Designing a minibinder for a SIP domain-containing protein

The chemical problem at this site is to cover greasy side chains while satisfying the charged groups and exposed backbone around them, much of it in loops. The target is a SIP domain-containing protein from an unclassified Microbacterium, and the binder is an 88-residue minibinder that faces it with two helices. All structures and outcomes here are computed predictions, and none comes from an experiment.

Target sequence: MDVAGDSFIEPDWDTLTGAVLLAGDANDVPAMVAIAERVPEGTHVTMLIESFATIQRHRVRVPEHVAVTWLIRDRQPCDPSPCAIRGRGERLAVGVYAWCAEWACDAAVHCTVWLGPRTSPHIVRMAQAQLRPA

Starting binder sequence: SYEIFTLIFELDGLVNTITEREGDPKMNEKAKISLIKILKFYLKEKKLPKSLAKKLESLINNIANGKISLEDAAKDLEKILKEIKKAQ

Predicted complex (target, then binder):
């Protein structure tokens, strides 16, 4: 199990098996696409993209085996009040935790997580804790 | 400074989306509301320098009152963000 992110030892994406999570914000999409293009077809790939506004959501051109999910902080764009808007990283944290709960509890599945370089430290620590061997 | 870097990063992303979608009337009103909301979100946090906060409040008022177009607001934001980046 590996947690990978900004500027440290990069996994050999071309040979990965099992399940891969790519998680970040809208500015991380080009980097996540580049990684997704390298991961073999037989490996499960999930891409989680957190953005502030729904207008930032767009078609992400990735291989068919890559499941892309947009996590929008402001789900009520017609409401002028900012009161219901989630803080940066709140929706991403939920998504990362849910993915880890699905995949990382099974010792038979090799899990690799990539987190964008501006990911909140508490999300990084949570992912590391979930991926730790028992 | 964390709040300023976060503001710069997210505003750059939203402004780029607005520029790429220029001329799409379905998106213009949604983009205007989204821009006002992100600015209000960071102003509500009360962690920005007072001079920056004043600039953003003025921008919100100008957008909301129709005194400037969405395109001009995006240009004004780019200028503000460039000044902040130089000041780091």
């Amino acid at each position: 199990m590996d947690v990978a992110g900004d500027s440290f030892i990069e996994p050999d994406w071309d040979t990965l098996t099992g399940a891969v999570l790519l998680a970040g914000d809208a500015n991380d999409v080009p980097a996540m696409v580049a990684i997704a293009e390298r991961v073999p077809e037989g490996t499960h790939v999930t891409m989680l993209i957190e953005s502030f506004a729904t207008i930032q959501r767009h078609r992400v051109r990735v291989p068919e085996h890559v499941a892309v999910t947009w996590l929008i902080r402001d789900r009520q764009p017609c409401d002028p009040s900012p009161c219901a808007i989630r803080g940066r990283g709140e929706r991403l944290a939920v998504g990362v935790y849910a993915w880890c709960a699905e995949w990382a509890c099974d010792a038979a599945v090799h899990c690799t997580v990539w987190l964008g370089p501006r990911t909140s430290p508490h999300i990084v620590r949570m992912a590391q804790a979930q991926l730790r061997p028992a | 400074s964390y709040e300023i870097f976060t503001l710069i990063f997210e505003l750059d992303g939203l402004v780029n989306t607005i520029t790429e979608r220029e001329g799409d009337p379905k998106m213009n009103e949604k983009a205007k509301i989204s821009l006002i909301k992100i600015l209000k979100f960071y102003l509500k946090e009360k962690k920005l320098p007072k001079s920056l906060a004043k600039k953003l409040e003025s921008l919100i008022n100008n957008i909301a009152n129709g005194k400037i177009s969405l395109e001009d607001a995006a240009k004004d934001l780019e200028k503000i963000l460039k000044e902040i980046k130089k000041a780091q």

Every change is made in the binder. Each design is built on and compared with the template, the best design so far, which stays in place unless a change is said to be carried forward.

Q: The binder's Phe9 rests against the target's Asp25, Asn27 and Arg118. Its Lys37 lies among the target's Phe52, Pro80 and Ile85, pairs with Asp74 and hydrogen-bonds to loop backbone. What follows from changing phenylalanine 9 to leucine and lysine 37 to tryptophan?

A: The pair is predicted to be very harmful, and no reliable bound structure emerges. Losing the charge at 37 is a plausible cause, but either change could be responsible.

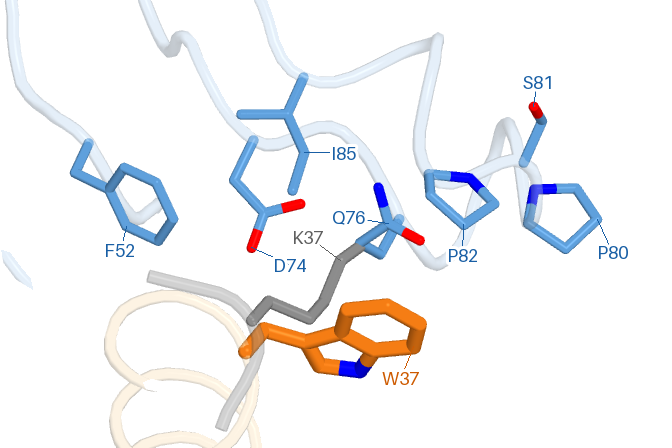
Lysine 37 to tryptophan near the target's Phe52, Asp74 and Ile85, with the old side chain gray, the new one orange and target residues blue. Dashes in these pictures mark polar contacts in a single prediction; the text follows the consensus of the predictions, so the two can differ.

Q: While Lys37 forms its salt bridge with the target's Asp74, the binder's Lys44 only grazes the target's Cys83. What about lysine 37 to tyrosine with lysine 44 to tyrosine?

A: Predicted affinity is much lower, and the binder's placement is again uncertain. Both designs so far put an uncharged ring at 37, which casts suspicion there without isolating it.

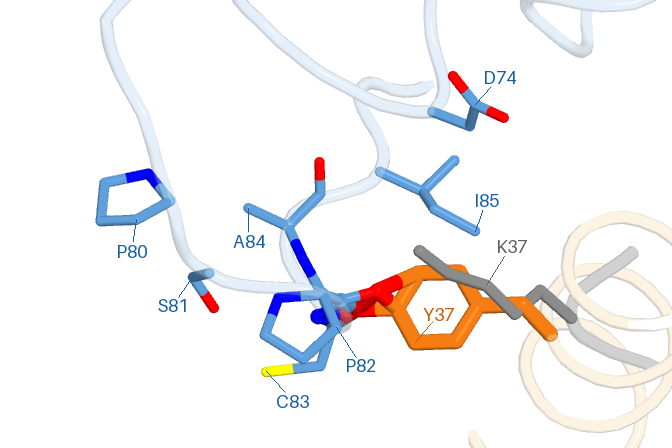
Lysine 37 to tyrosine, with the target's Asp74, Pro80 and Ile85.

Q: Thr6, in the binder's first helix, brushes the target's Arg88. How does threonine 6 to serine fare?

A: It is predicted to be harmless. Serine makes the same glancing contact, so the missing methyl group seems to contribute little.

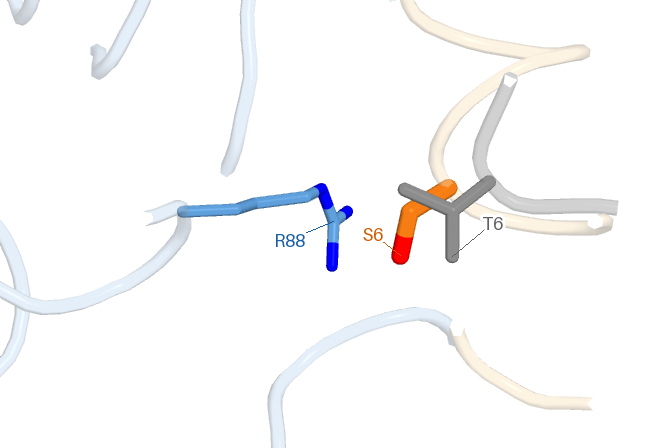
Threonine 6 to serine beside the target's Arg88.

Q: Leu14, also in the first helix, sits against the target's Ile55 and Gln56. What does leucine 14 to methionine do?

A: Predicted affinity rises, and Met14 is carried forward. It keeps both neighbors and also reaches the target's Phe52, probably because an unbranched, flexible chain extends farther across the hydrophobic patch. The binder's Ser34 and Phe41 gain contact with the same patch.

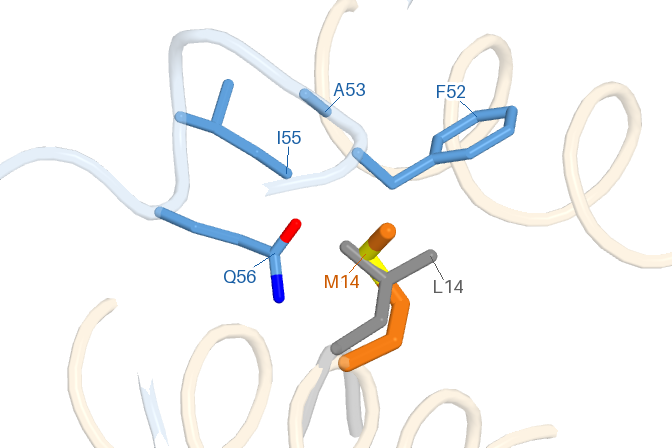
Leucine 14 to methionine, with the target's Phe52, Ala53, Ile55 and Gln56.

Q: Lys37, in the second helix, now touches the target's Phe52 and Ile85, pairs with Asp74 and hydrogen-bonds to the backbone of Gln76 and Asp79. What happens with lysine 37 to arginine?

A: The change is predicted to be helpful, and Arg37 joins the template. It keeps the salt bridge, lies against Asp74 and Pro77 as well, and bonds to the backbone of Pro77 and Asp79. Its broad guanidinium group likely serves the acid and the loop carbonyls together better than lysine's single amine can.

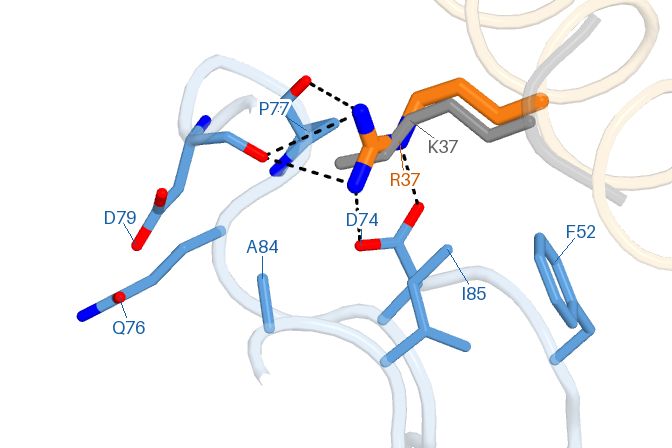
Lysine 37 to arginine, with the target's Phe52, Asp74, Pro77 and Asp79.

Q: The binder's Thr17 touches the target's Ile55 and Gln56, and its Ser34 touches Ile55. What comes of threonine 17 to glutamine with serine 34 to glutamate?

A: Predicted affinity falls sharply. Gln17 hydrogen-bonds to Gln56 but leaves Ile55, while Glu34 brings a negative charge close to the target's Asp74. Repulsion may contribute, though the two changes cannot be separated.

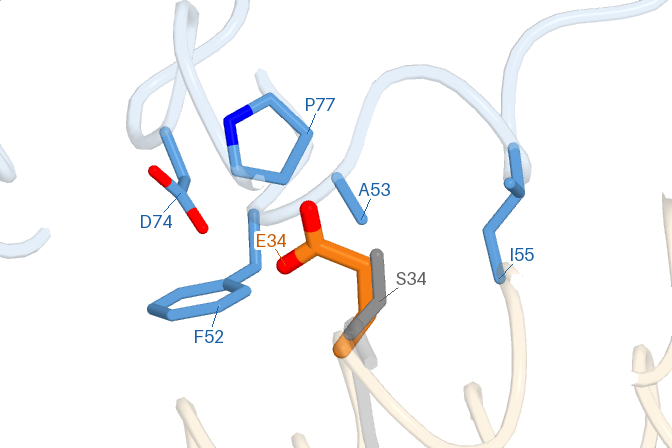
Serine 34 to glutamate, with the target's Ala53, Ile55 and Asp74.

Q: Phe9 lies against the target's Arg118 and makes a backbone hydrogen bond with Asn27, and Ser34 still meets Ile55. How do phenylalanine 9 to leucine and serine 34 to threonine compare with the template?

A: Together they are predicted to be harmful. Leu9 keeps Arg118 but loses the Asn27 bond, and Thr34 adds contact with the target's Ala53. The binder's Glu10 also parts from the target's Arg88, so the first helix may have shifted in response to either change.

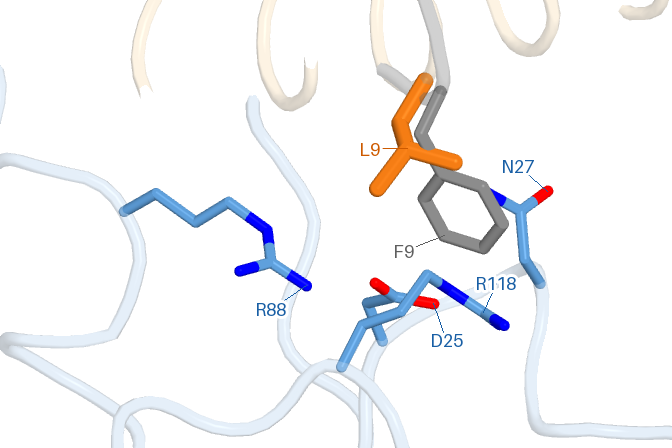
Phenylalanine 9 to leucine, with the target's Asn27, Arg88 and Arg118.

Q: The binder's Arg21 hydrogen-bonds to the backbone of the target's Ile55, and Lys44 skims the target's Pro82. What is the effect of arginine 21 to glutamine with lysine 44 to arginine?

A: Predicted affinity is about the same. Gln21 preserves the hydrogen bond, suggesting that a neutral donor is enough here. Arg44 settles against Pro82 without evident benefit.

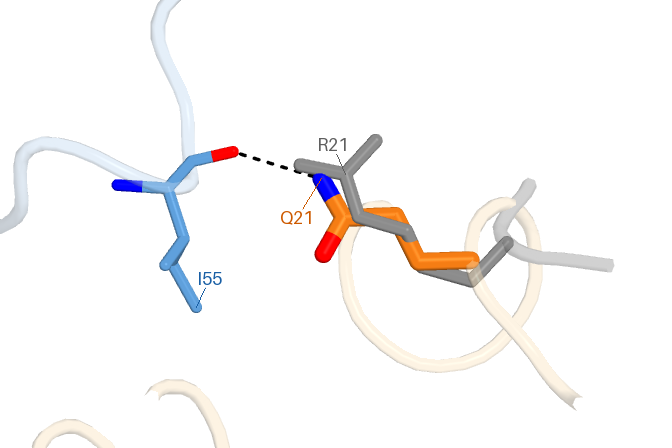
Arginine 21 to glutamine beside the target's Ile55.

Q: The binder's Glu10 forms salt bridges with the target's Arg73 and Arg88. What does glutamate 10 to tryptophan bring?

A: This is predicted to be very harmful, leaving no trustworthy model of the complex. The ring removes a charge and adds bulk, and either could explain the loss.

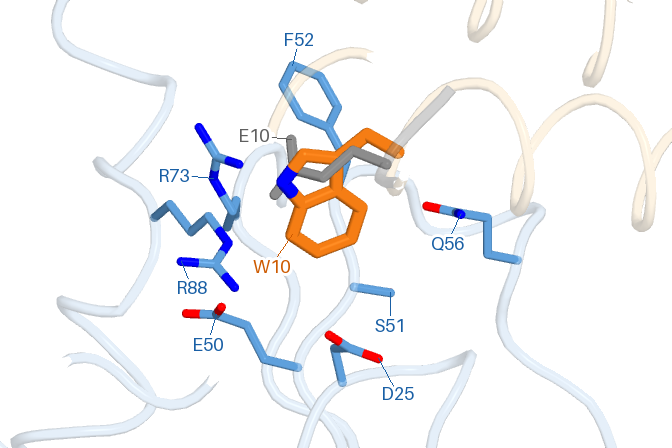
Glutamate 10 to tryptophan, with the target's Phe52, Arg73 and Arg88.

Q: With Glu10 again paired to those target arginines, what about glutamate 10 to glutamine?

A: Predicted affinity is far lower here too, and the bound arrangement is unresolved. Glutamine is almost the same size and shape as glutamate, so the negative charge is probably what matters.

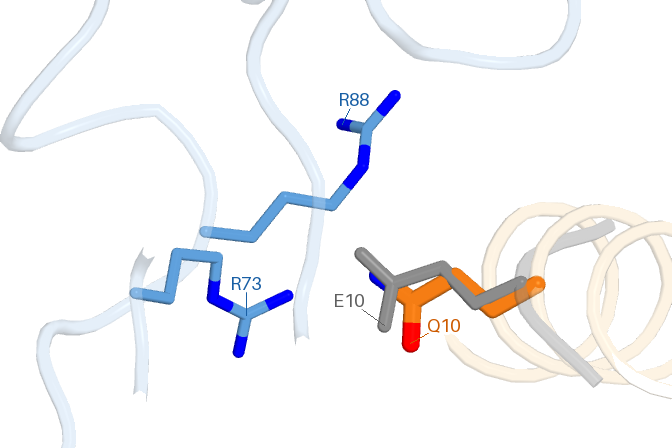
Glutamate 10 to glutamine, laid onto the earlier design's pose beside the target's Arg73 and Arg88.

Q: Phe9 meets the target's Asn27 and Arg118, while the binder's Ala31 just reaches the target's Ile55. What results from phenylalanine 9 to methionine with alanine 31 to threonine?

A: The design has lower predicted affinity. Met9 retains both partners and Thr31 sits more fully against Ile55, so the contacts do not explain it. An aromatic face may suit Arg118 better, but position 9 has not been changed alone.

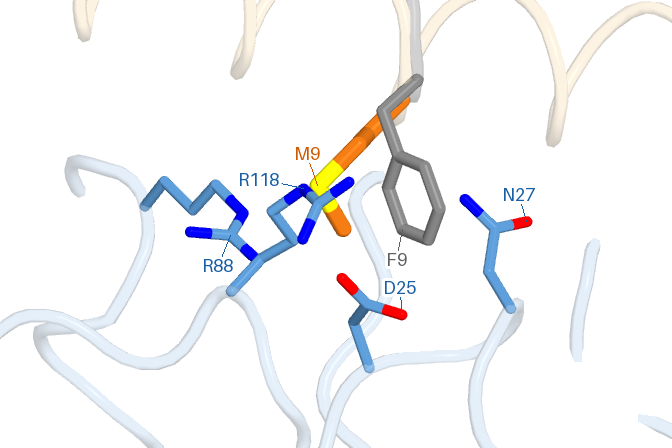
Phenylalanine 9 to methionine, with the target's Asp25, Asn27 and Arg118.

Q: Arg21 bonds to the target's Ile55 backbone, and Arg37 engages the target's Phe52, Asp74 and surrounding loop. How does arginine 21 to glutamine with arginine 37 to serine turn out?

A: The combination is predicted to be harmful. Gln21 keeps its bond. Ser37 touches Phe52 and hydrogen-bonds to Asp74, but gives up the salt bridge, the loop backbone and Ile85. Since Gln21 appeared in a harmless pair earlier, serine is the likelier cause.

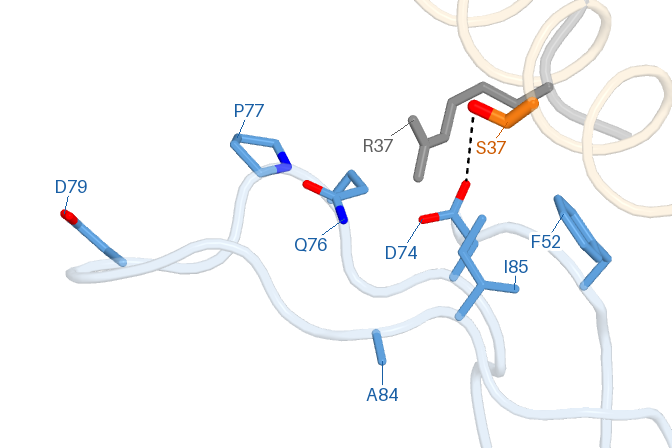
Arginine 37 to serine, with the target's Phe52, Asp74, Pro77 and Ile85.

Q: Starting from those same arginine contacts, what follows from arginine 21 to valine with arginine 37 to methionine?

A: A large drop in predicted affinity follows. Val21 has no lasting contact with the target. Met37 still lies against the target's Phe52, Asp74 and Ile85, but forms no salt bridge or backbone bonds. Hydrophobic contact apparently cannot make up for the polar links lost across both positions.

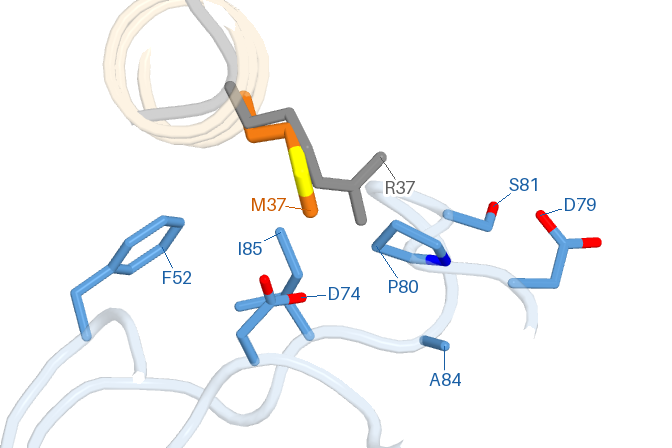
Arginine 37 to methionine, with the target's Phe52, Asp74 and Ile85.

Q: The binder's Met27 leans on the target's Ile55, and Lys44 sits at the fringe near the target's Pro82. What do methionine 27 to phenylalanine and lysine 44 to alanine do?

A: The pair is predicted to be helpful, and both changes are carried forward. Phe27 stays on Ile55, Ala44 makes no persistent contact, and the binder's Thr17 slips off Ile55. A rigid ring may cover the isoleucine better, or alanine may stabilize the helix, but neither change can claim the gain alone.

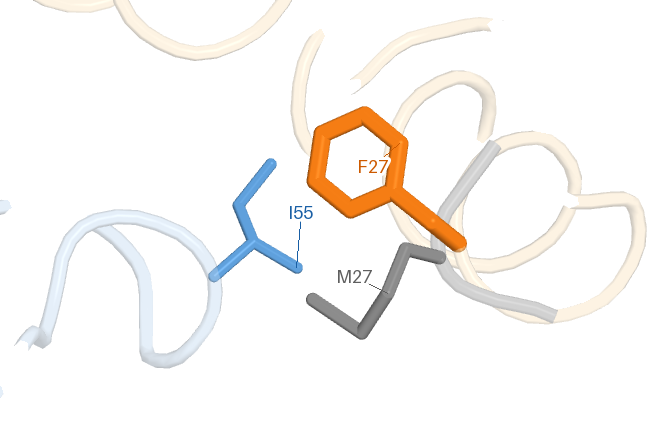
Methionine 27 to phenylalanine beside the target's Ile55.

Q: Arg37 still pairs with the target's Asp74 and bonds to the backbone of Pro77 and Asp79. What about arginine 37 to glutamate?

A: Predicted affinity is much lower. Glu37 keeps only the contact with the target's Phe52 and places its charge near Asp74. Attraction likely becomes repulsion, and a carboxylate cannot donate hydrogen bonds to loop carbonyls.

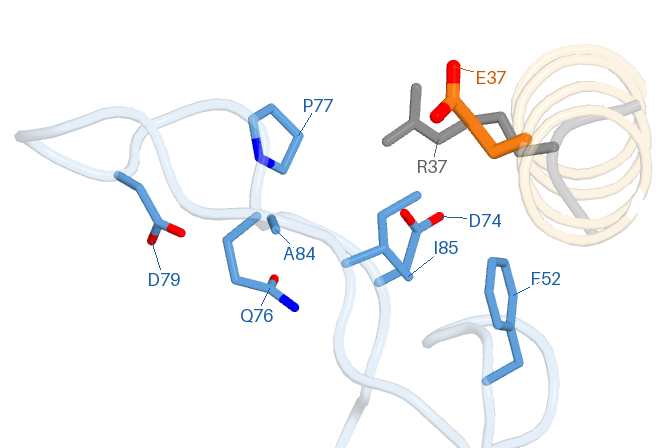
Arginine 37 to glutamate, with the target's Phe52, Asp74, Pro77 and Asp79.

Q: Ser34 rests on the target's Ile55. What is the result of serine 34 to alanine?

A: Predicted affinity hardly moves. Alanine holds the same contact, so the hydroxyl seems dispensable.

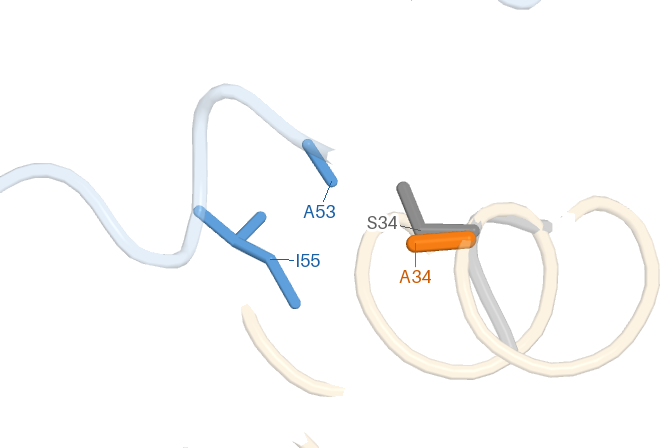
Serine 34 to alanine, with the target's Ala53 and Ile55.

Q: In the current template, Glu10 pairs with the target's Arg73. How does glutamate 10 to aspartate fare?

A: The change is predicted to be harmless. Asp10 pairs with both Arg73 and Arg88, although the binder's Arg37 loses touch with the target's Phe52 and Ile85, and Phe9 loses its backbone bond. Charge appears to matter more than length at position 10.

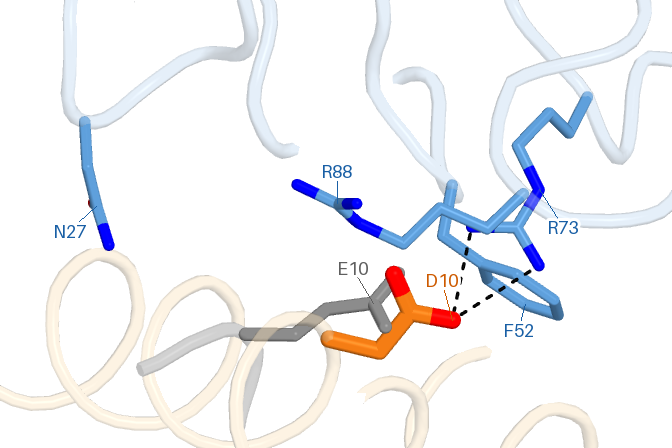
Glutamate 10 to aspartate, with the target's Arg73 and Arg88.

Q: The binder's Gly13 lies just within reach of the target's Asn27 and Gln56. What does glycine 13 to alanine do?

A: It leaves predicted affinity essentially unchanged. The contacts remain faint, so the methyl group seems to fit without adding much.

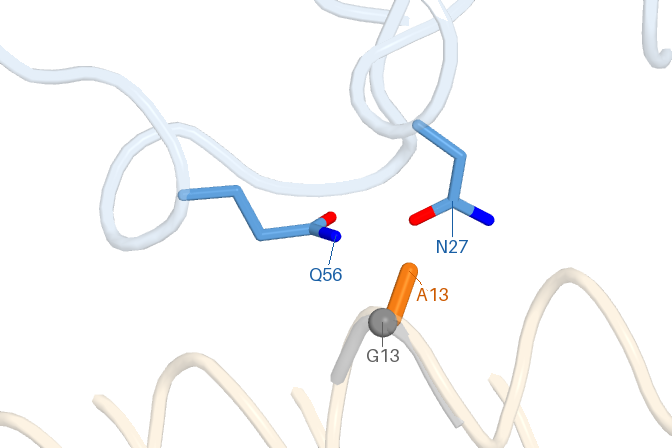
Glycine 13 to alanine, with the target's Asn27 and Gln56.

The best design overall carries leucine 14 to methionine, lysine 37 to arginine, methionine 27 to phenylalanine and lysine 44 to alanine. Its predicted affinity is far higher than that of the starting binder, and its interface is modelled with confidence.

Final binder sequence: SYEIFTLIFELDGMVNTITEREGDPKFNEKAKISLIRILKFYLAEKKLPKSLAKKLESLINNIANGKISLEDAAKDLEKILKEIKKAQ

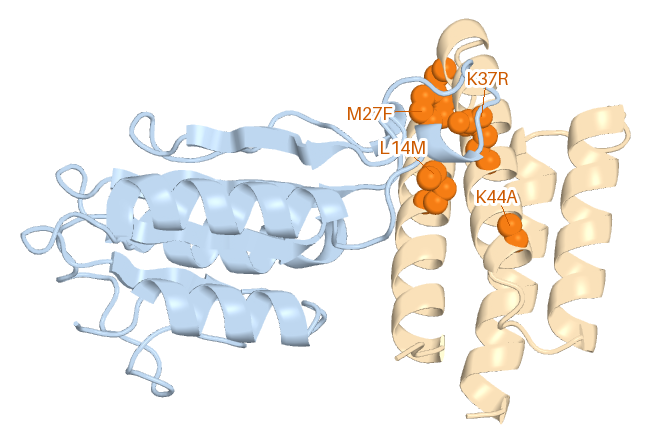
The final complex, with the target pale blue, the binder pale orange and side chains that differ from the start as orange spheres.

For this target, the predictions favor a hydrophobic center flanked by matched charges. Binder position 10 needs an acid, glutamate or aspartate, facing the target's Arg73 and Arg88. Position 37 does best with arginine, which pairs with the target's Asp74 and bonds to the neighboring loop. Between them, the target's Phe52 and Ile55 are covered by a flexible methionine at binder position 14, together with Phe27, Ile38 and Phe41.

With less certainty, since the evidence comes from paired changes, the predictions favor phenylalanine at binder position 9, a hydrogen-bond donor at 21 and a small residue at 34. Positions 6 and 13 tolerate the small substitutions tried, and 44 need not touch the target. The main things to avoid are neutralizing position 10, giving up the positive charge at 37, and placing an acid near the target's Asp74.